Biochemist: How does a small protein grip a surface where exposed aromatic rings and methionines lie among charged side chains? That is the problem at this site on a GFA family protein from Paracoccus.

The target is: MTALNGQCLCGAVRFSAVPKAGASVCHCAMCRKWTGGINIAVDLAEAPVFKDDARLGVYRSSEWAERLFCSECGSSLLYRTVDGAHHVASAGCFEDPSQFPLESEIFIDEKPSSYDLAGEHPRMTGPEFMAMVAPEQEAE

The starting minibinder is: GESPLRRLYRAMARASSYGAQAPPPAQYPRFEGNPDDYTAEEVYEHFRRNGAPDYFLDYVRRVLR

Structure prediction before any mutation:
């Protein structure tokens, strides 16, 4: 993927990023509260490069992760792990989010019953996801 | 070696690489003071005391083994 420009609603936060193919949605309560609904998220190949970050807000949402937003307009923009290994952008920050097909949903057991997202893709509950990412049993 | 809490931080960061943004099911109070001073049982009890669901507690146990 080539580098794409992303920004918040008001344009005060601007960045360049290299998105990976595909998008995902996490339905957990933290993600729903952070965006007010559905956040279609795209993994980034590396850290975004900020062109303007004077209004970049940072909220340490857990011991391992930060959520980034525009302090002027409130746009939810980016998620990153504090170790620098993982970066995610809200797809709506880019001009054409249609280029990111929805490929998975996690924490589907926490999705409000009032809506469903269309498409054929994996849907995992929180327990299913956590089991998938958990370390394997030690053989020793 | 690496302290229990640092092991959990690294595991949660790695879990986030599966394209997920919110590996924990909720926001829990942060650990205070020196993170190297917590035993594995103290880390587990922190989440249990704050209402973490059984599947997350199981994950924590598996990481901190």
């Amino acid at each position: 993927m080539t580098a794409l420009n992303g920004q918040c609603l008001c344009g005060a936060v601007r960045f360049s990023a290299v998105p990976k193919a595909g998008a995902s949605v996490c339905h957990c309560a933290m993600c729903r509260k952070w965006t007010g609904g559905i956040n279609i998220a795209v993994d980034l190949a590396e850290a975004p490069v900020f062109k303007d970050d004077a209004r970049l807000g940072v909220y340490r949402s857990s011991e391992w992760a930060e959520r980034l937003f525009c302090s002027e307009c409130g746009s939810s923009l980016l998620y990153r792990t504090v170790d620098g290994a993982h970066h995610v952008a809200s797809a709506g920050c880019f001009e054409d989010p249609s280029q990111f097909p929805l490929e998975s949903e996690i924490f589907i057991d926490e999705k409000p019953s009032s809506y469903d997202l269309a498409g054929e893709h994996p849907r995992m509950t929180g327990p299913e996801f956590m089991a998938m990412v958990a370390p394997e049993q030690e053989a020793e | 070696g690496e302290s229990p809490l640092r092991r959990l931080y690294r595991a949660m960061a790695r879990a986030s690489s599966y394209g997920a943004q919110a590996p924990p099911p909720a926001q829990y109070p942060r650990f205070e003071g020196n993170p190297d001073d917590y035993t594995a049982e103290e880390v587990y009890e922190h989440f249990r005391r704050n209402g973490a669901p059984d599947y997350f507690l199981d994950y924590v146990r598996r990481v901190l083994r």

Structural biologist: Its first helix reaches the target's Glu63, Trp64 and Tyr79, while its fourth lies along the target helix bearing Met130 and Val133. All structures and outcomes here are computed, and none is a laboratory measurement.

Biochemist: With that design as the baseline, what do the binder mutations Pro25Lys and Ala26Gly do?

Structural biologist: The variant comes out behind in the prediction. Both original residues, in helix 2, only graze the target, and the variant has no reliable placement. Exchanging proline and alanine for more flexible residues may loosen this segment.

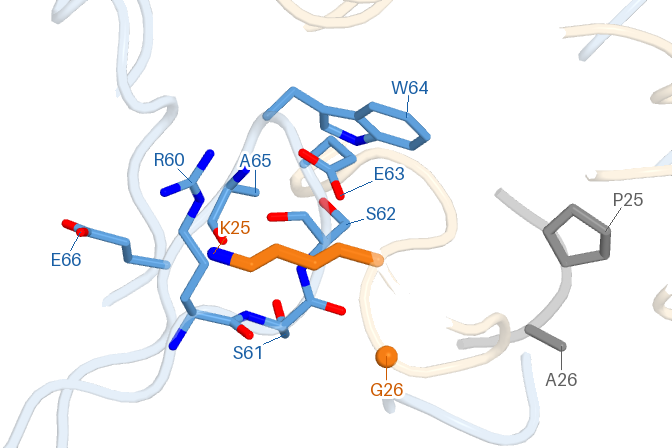
Pro25Lys and Ala26Gly are overlaid on the earlier pose near target Arg60 to Glu66, with old side chains gray, new ones orange and target residues blue. These views use one predicted model apiece and draw its polar contacts as dashes; the discussion ignores those that don't recur across predictions.

Biochemist: What about Tyr9Phe, Ala13Val, Tyr18His and Ala20Leu?

Structural biologist: They come out about level, so the baseline stays. Phe9 gives up a hydrogen bond to target Glu63 but reaches Trp64. Val13 adds the target's Trp64 and Asp83, and Leu20 meets its Ser24. His18 keeps target Val133 while losing Phe129 and Met132. Gains and losses may cancel.

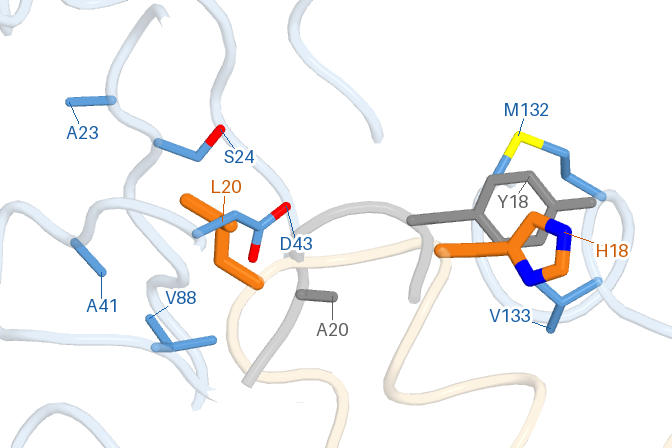
Ala20Leu and Tyr18His appear with target Ser24, Met132 and Val133.

Biochemist: And Gly19Leu, Pro23Met and Arg62Glu?

Structural biologist: That variant falls behind, with no dependable binding arrangement predicted. In the baseline, Gly19 makes a backbone hydrogen bond to target Ser24, Pro23 has little contact, and Arg62 meets the target's Ala134 and Pro135. Replacing glycine and proline could reshape the turn into helix 2, though the charge reversal may also matter.

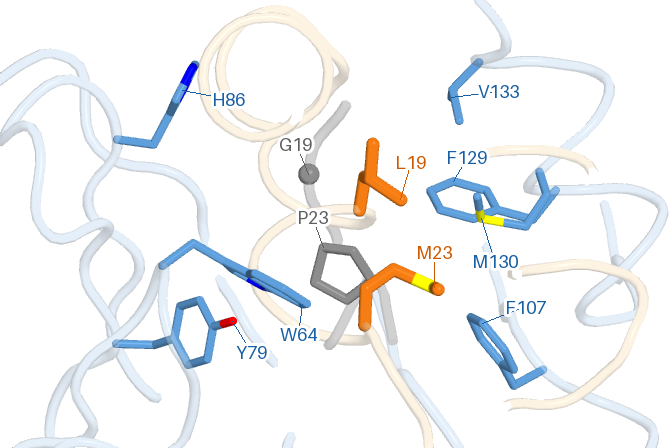
Pro23Met and Gly19Leu are shown with target Trp64, Tyr79 and Phe107.

Biochemist: How do Met12Glu and Phe56His fare?

Structural biologist: They come out behind too. Met12 rests against target Trp64, and Phe56, in helix 4, against target Met130. The model cannot place the variant with confidence, plausibly because two greasy contacts now involve polar groups that are costly to take out of water.

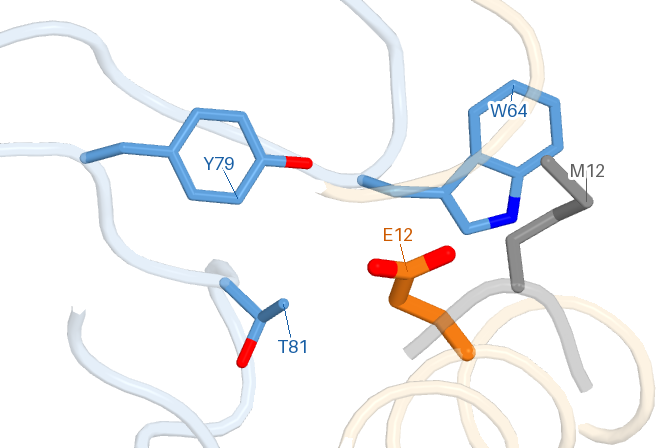
Met12Glu is drawn beside target Trp64, Tyr79 and Thr81.

Biochemist: Suppose we take Tyr18Phe, Arg30Ala and Arg62Phe?

Structural biologist: The prediction puts that far behind, and its docking is uncertain. Ala30 cannot form the loop arginine's salt bridge to target Glu63, and Phe62 changes the residue meeting target Pro135. Phe18 keeps the ring that lies against the target's Phe129, Met132 and Val133. No one mutation can be singled out.

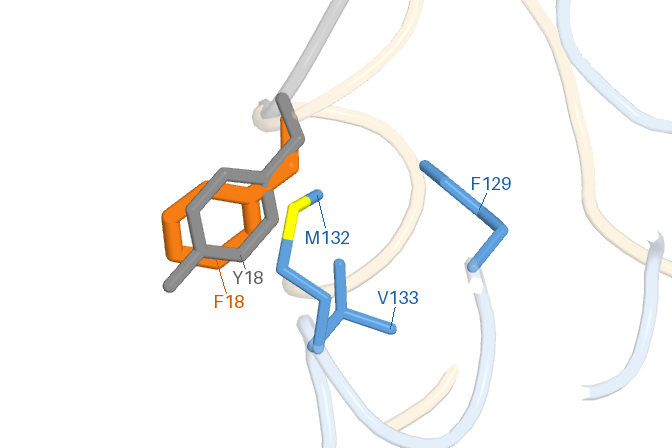
Tyr18Phe appears with target Phe129, Met132 and Val133.

Biochemist: What happens with Tyr9Phe and Pro25Ala?

Structural biologist: This pair comes out ahead and becomes the baseline. Phe9 again trades its hydrogen bond for contact with target Trp64, and Ala25 now touches that ring too. Nearby contacts shift: binder Pro24 moves from the target's Trp64 to its Phe107, and binder Gln21 gains a backbone hydrogen bond to target Arg67. A closer nonpolar fit around the tryptophan may explain the gain.

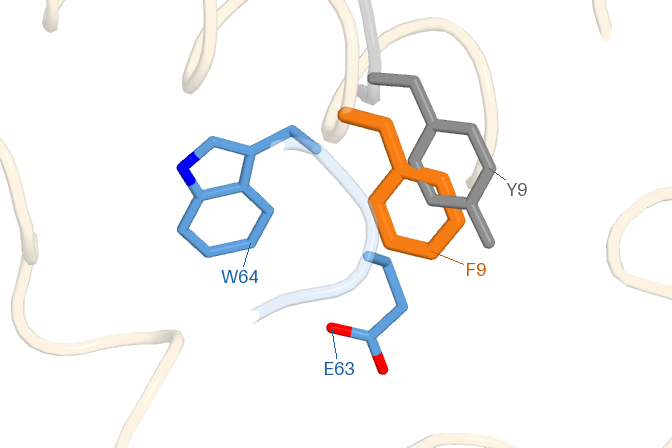
Tyr9Phe is shown beside target Glu63 and Trp64.

Biochemist: From there, what about Phe9Leu, Ser16Glu, Tyr18Leu and Arg30Gln?

Structural biologist: They land far behind, without a trustworthy predicted complex. Two contacting aromatic rings disappear, and a longer, charged residue replaces the serine hydrogen-bonded to target Tyr79. The arginine that now bonds to the backbone of target Arg60 and Ser61 goes too. Any of these could contribute.

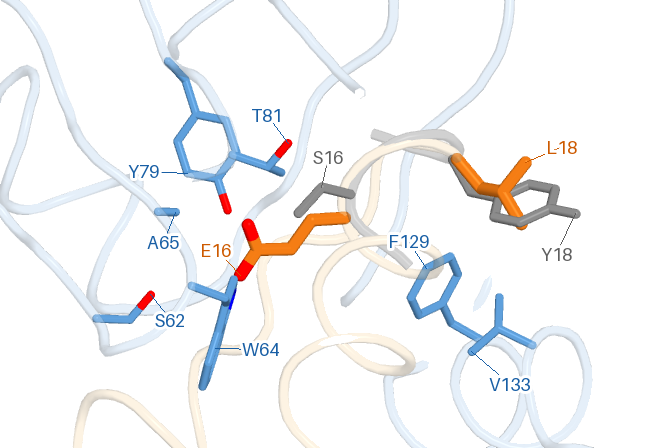
Ser16Glu and Tyr18Leu are overlaid on the earlier pose near target Tyr79, Phe129 and Val133.

Biochemist: And Ala13Ser, Ala15Gly, Ala26Ser and Arg62Leu?

Structural biologist: Those also come out far behind. Ala13 and Ala26 both touch target Trp64, and Ala15 touches target Phe129, whereas Arg62 now hardly engages. The variant finds no convincing position. Hydroxyls may suit those nonpolar contacts poorly, and glycine tends to destabilize a helix.

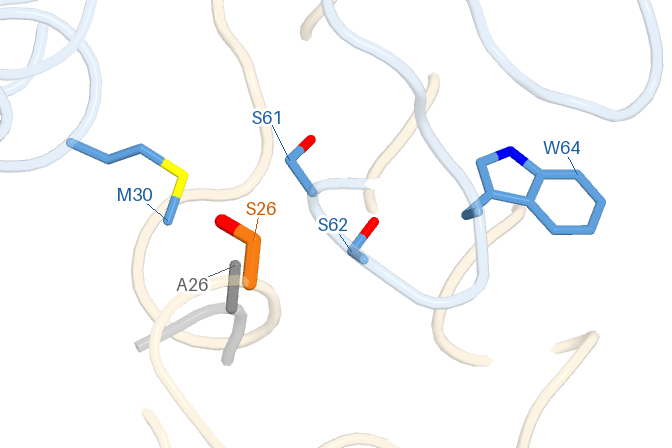
Ala26Ser is drawn with target Met30, Ser61, Ser62 and Trp64.

Biochemist: What does the model make of Arg30Ala with Tyr55Val?

Structural biologist: It places them far behind and leaves the pose unresolved. Alanine cannot reproduce the arginine's hydrogen bonds, and valine is probably too short to cover the target's Gly126, Pro127 and Met130 as the tyrosine in helix 4 does.

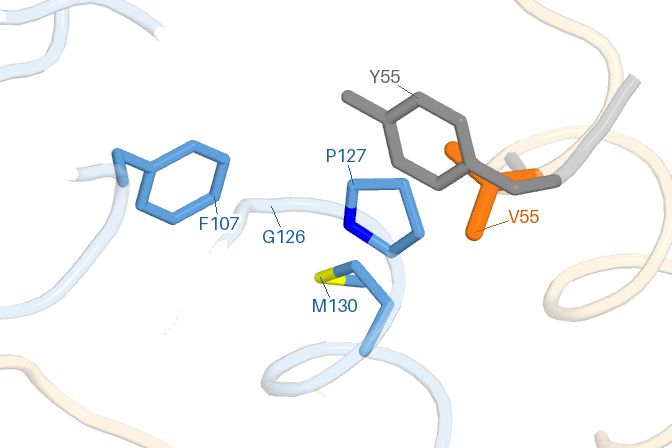
Tyr55Val is overlaid on the earlier pose beside target Gly126, Pro127 and Met130.

Biochemist: How about Ala13Asp, Gln21Asn and Ala26Glu?

Structural biologist: The variant comes out behind. Glu26 gains a salt bridge to target Arg67 and a hydrogen bond to Ser61, but both replaced alanines had touched target Trp64, and their successors do not. Asp13 sits near the like charge of target Asp83, while Asn21 leaves the target's Tyr79 for Cys31 and Trp34. The new polar bonds apparently fail to repay those costs.

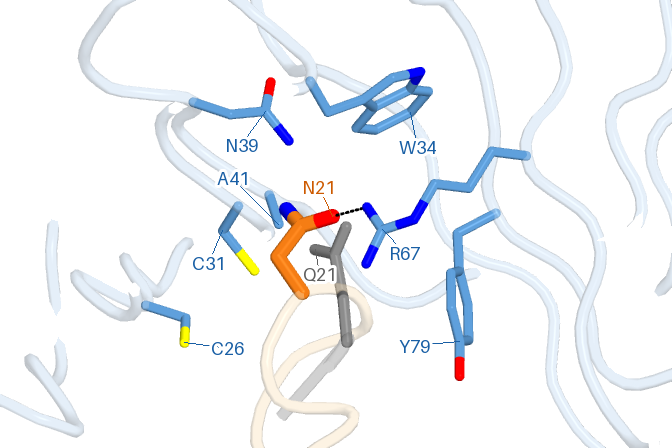
Gln21Asn appears among target Cys31, Trp34, Arg67 and Tyr79.

Biochemist: What follows from Tyr18Phe, Gly19Phe and Pro24Met?

Structural biologist: A result far behind the baseline, with no credible placement. Gly19 only skims the target, but a bulky ring may crowd or distort its loop. Pro24, which meets the target's Phe107 and Met130, also loses its rigidity. The effect of removing the Tyr18 hydroxyl cannot be separated out.

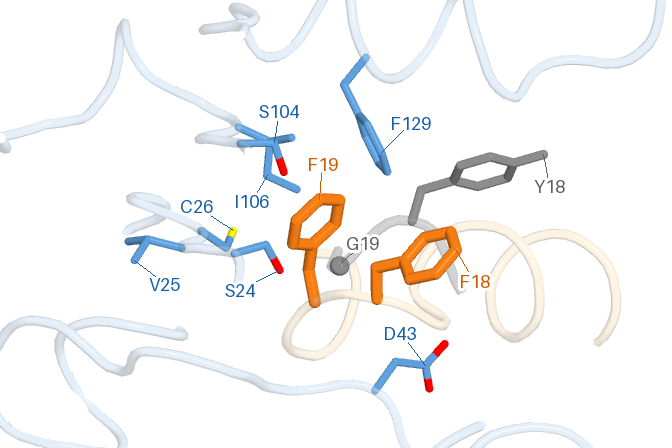
Tyr18Phe and Gly19Phe are shown with target Ser24, Cys26, Ile106 and Phe129.

Biochemist: And Met12Leu, Ser16Thr and Arg30Trp?

Structural biologist: These come out ahead, and all three enter the baseline. Leu12 preserves contact with target Trp64. Thr16 loses the hydrogen bond to target Tyr79 but nestles against that ring and His86. Trp30 exchanges hydrogen bonds to the target backbone for contact across Arg60, Ser62 and Glu63. Its broad ring may cover that stretch better, though the credit is shared.

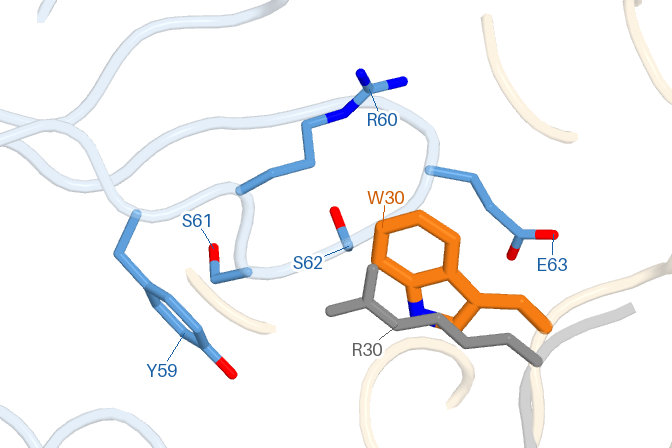
Arg30Trp is drawn against target Arg60, Ser62 and Glu63.

Biochemist: What about Phe9Arg, Ala15Gly and Val63Leu?

Structural biologist: The prediction leaves them far behind. Arginine might seem suited to target Glu63, but it replaces a ring that also contacts Trp64. Gly15 removes the methyl touching target Phe129, and Leu63 reshapes the contact with target Pro135. With no reliable structure, the cause stays open.

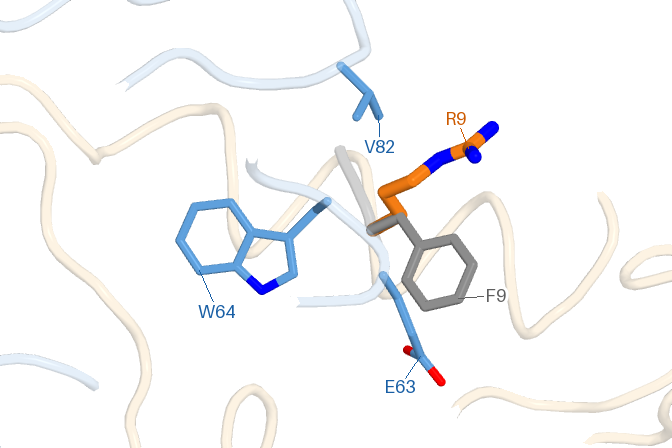
Phe9Arg appears beside target Glu63, Trp64 and Val82.

Biochemist: How do Leu12Glu, Ala13Glu and Arg14Lys compare?

Structural biologist: They come out far behind, and the model settles on no clear pose. Arg14 scarcely reaches the target, so I suspect the two carboxylates, which replace nonpolar neighbors of target Trp64. That fits the earlier setbacks with acids at binder positions 12 and 13.

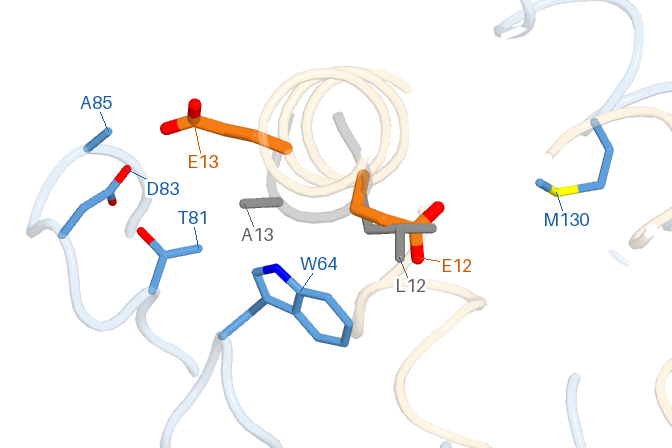
Ala13Glu and Leu12Glu are shown near target Trp64, Thr81 and Asp83.

Biochemist: And Ala20Met, Pro23Leu and Tyr59Trp?

Structural biologist: This variant is far behind as well. Met20 adds the target's Cys26 and Ile106, but Leu23 leaves its Trp64 for Phe107. Trp59 hydrogen-bonds to the backbone of target Met130 and reaches Pro135, giving up Val133 and Ala134. Binder Ala15 and Thr16 also lose contacts. Larger residues may unseat the fit, though the contacts hardly explain so large a drop.

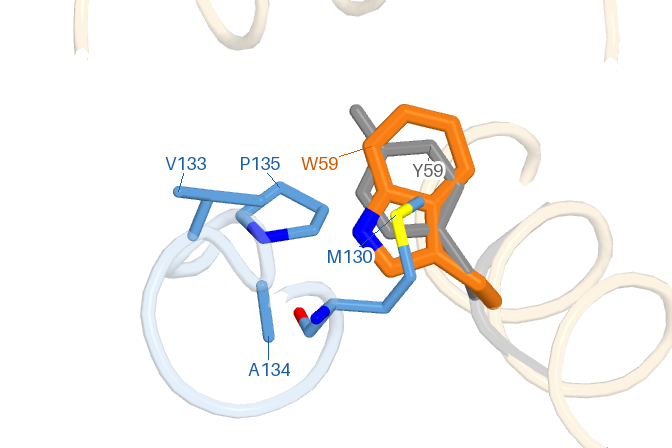
Tyr59Trp is drawn with target Met130, Val133, Ala134 and Pro135.

Biochemist: What do Ala15Leu, Tyr44Glu, Phe47Tyr and Arg65Gln give?

Structural biologist: They come out ahead and are all carried forward. Where alanine touched only target Phe129, Leu15 also reaches Met130 and Val133, although binder Pro24 loses that methionine. The other three positions, in helix 3 and the tail, make no consistent target contact before or after. Leucine filling out the hydrophobic patch is the likeliest explanation, but it is not isolated.

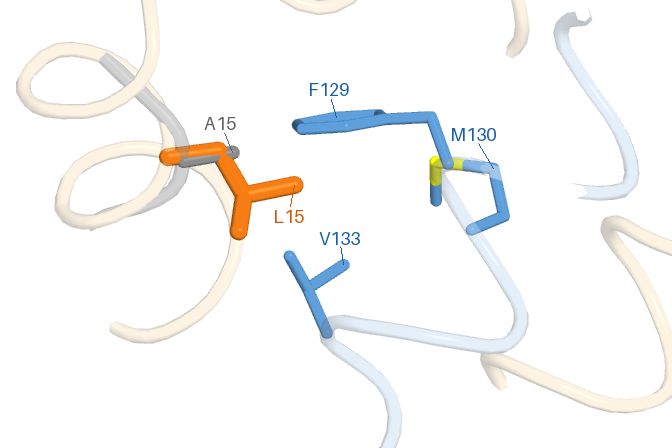
Ala15Leu appears against target Phe129, Met130 and Val133.

Biochemist: What about Leu15Met with Gln27Met?

Structural biologist: That pair comes out behind. Met15 touches the same three target residues as leucine, and Met27 makes fuller contact with target Met30 than glutamine did. The contacts do not account for the decline.

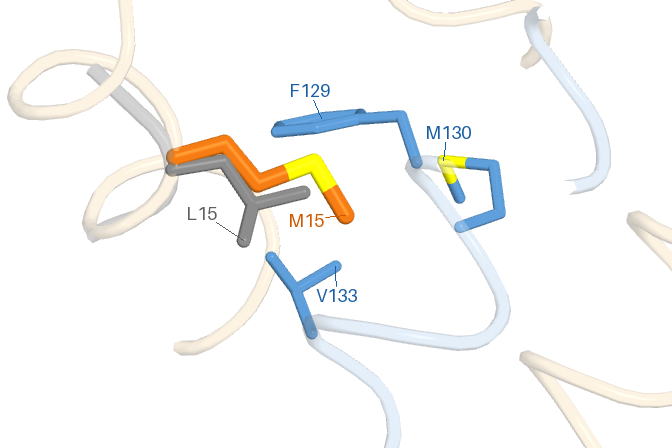
Leu15Met is shown with target Phe129, Met130 and Val133.

Biochemist: Which design is best overall?

Structural biologist: The baseline carrying Tyr9Phe, Met12Leu, Ala15Leu, Ser16Thr, Pro25Ala, Arg30Trp, Tyr44Glu, Phe47Tyr and Arg65Gln. It comes out far ahead of the start, with a confidently predicted interface.

Its sequence is: GESPLRRLFRALARLTSYGAQAPPAAQYPWFEGNPDDYTAEEVEEHYRRNGAPDYFLDYVRRVLQ

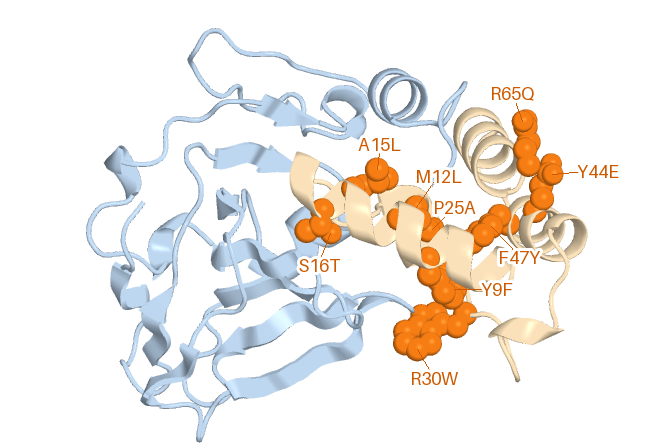
The whole final complex shows the target in pale blue, the binder in pale orange and side chains differing from the start as orange spheres.

Biochemist: So what does this target want from a binder?

Structural biologist: The predictions favor nonpolar coverage of two patches. Around target Trp64, that means an aromatic ring at binder position 9, leucine at 12 and small nonpolar residues at 13, 25 and 26. Along the target stretch from Gly126 to Pro135, it means leucine at binder position 15, aromatics at 18, 55, 56 and 59, and valine at 63. The binder's Thr16 and Gln21 suit target Tyr79, while its Trp30 covers the loop around target Glu63.

They disfavor charges beside target Trp64, glycine within the contacting helices, a short side chain at binder position 30 or 55, and bulky replacements for the binder's Gly19, Pro23 and Pro24. Since the mutations all come in groups, each preference remains an inference from the predictions.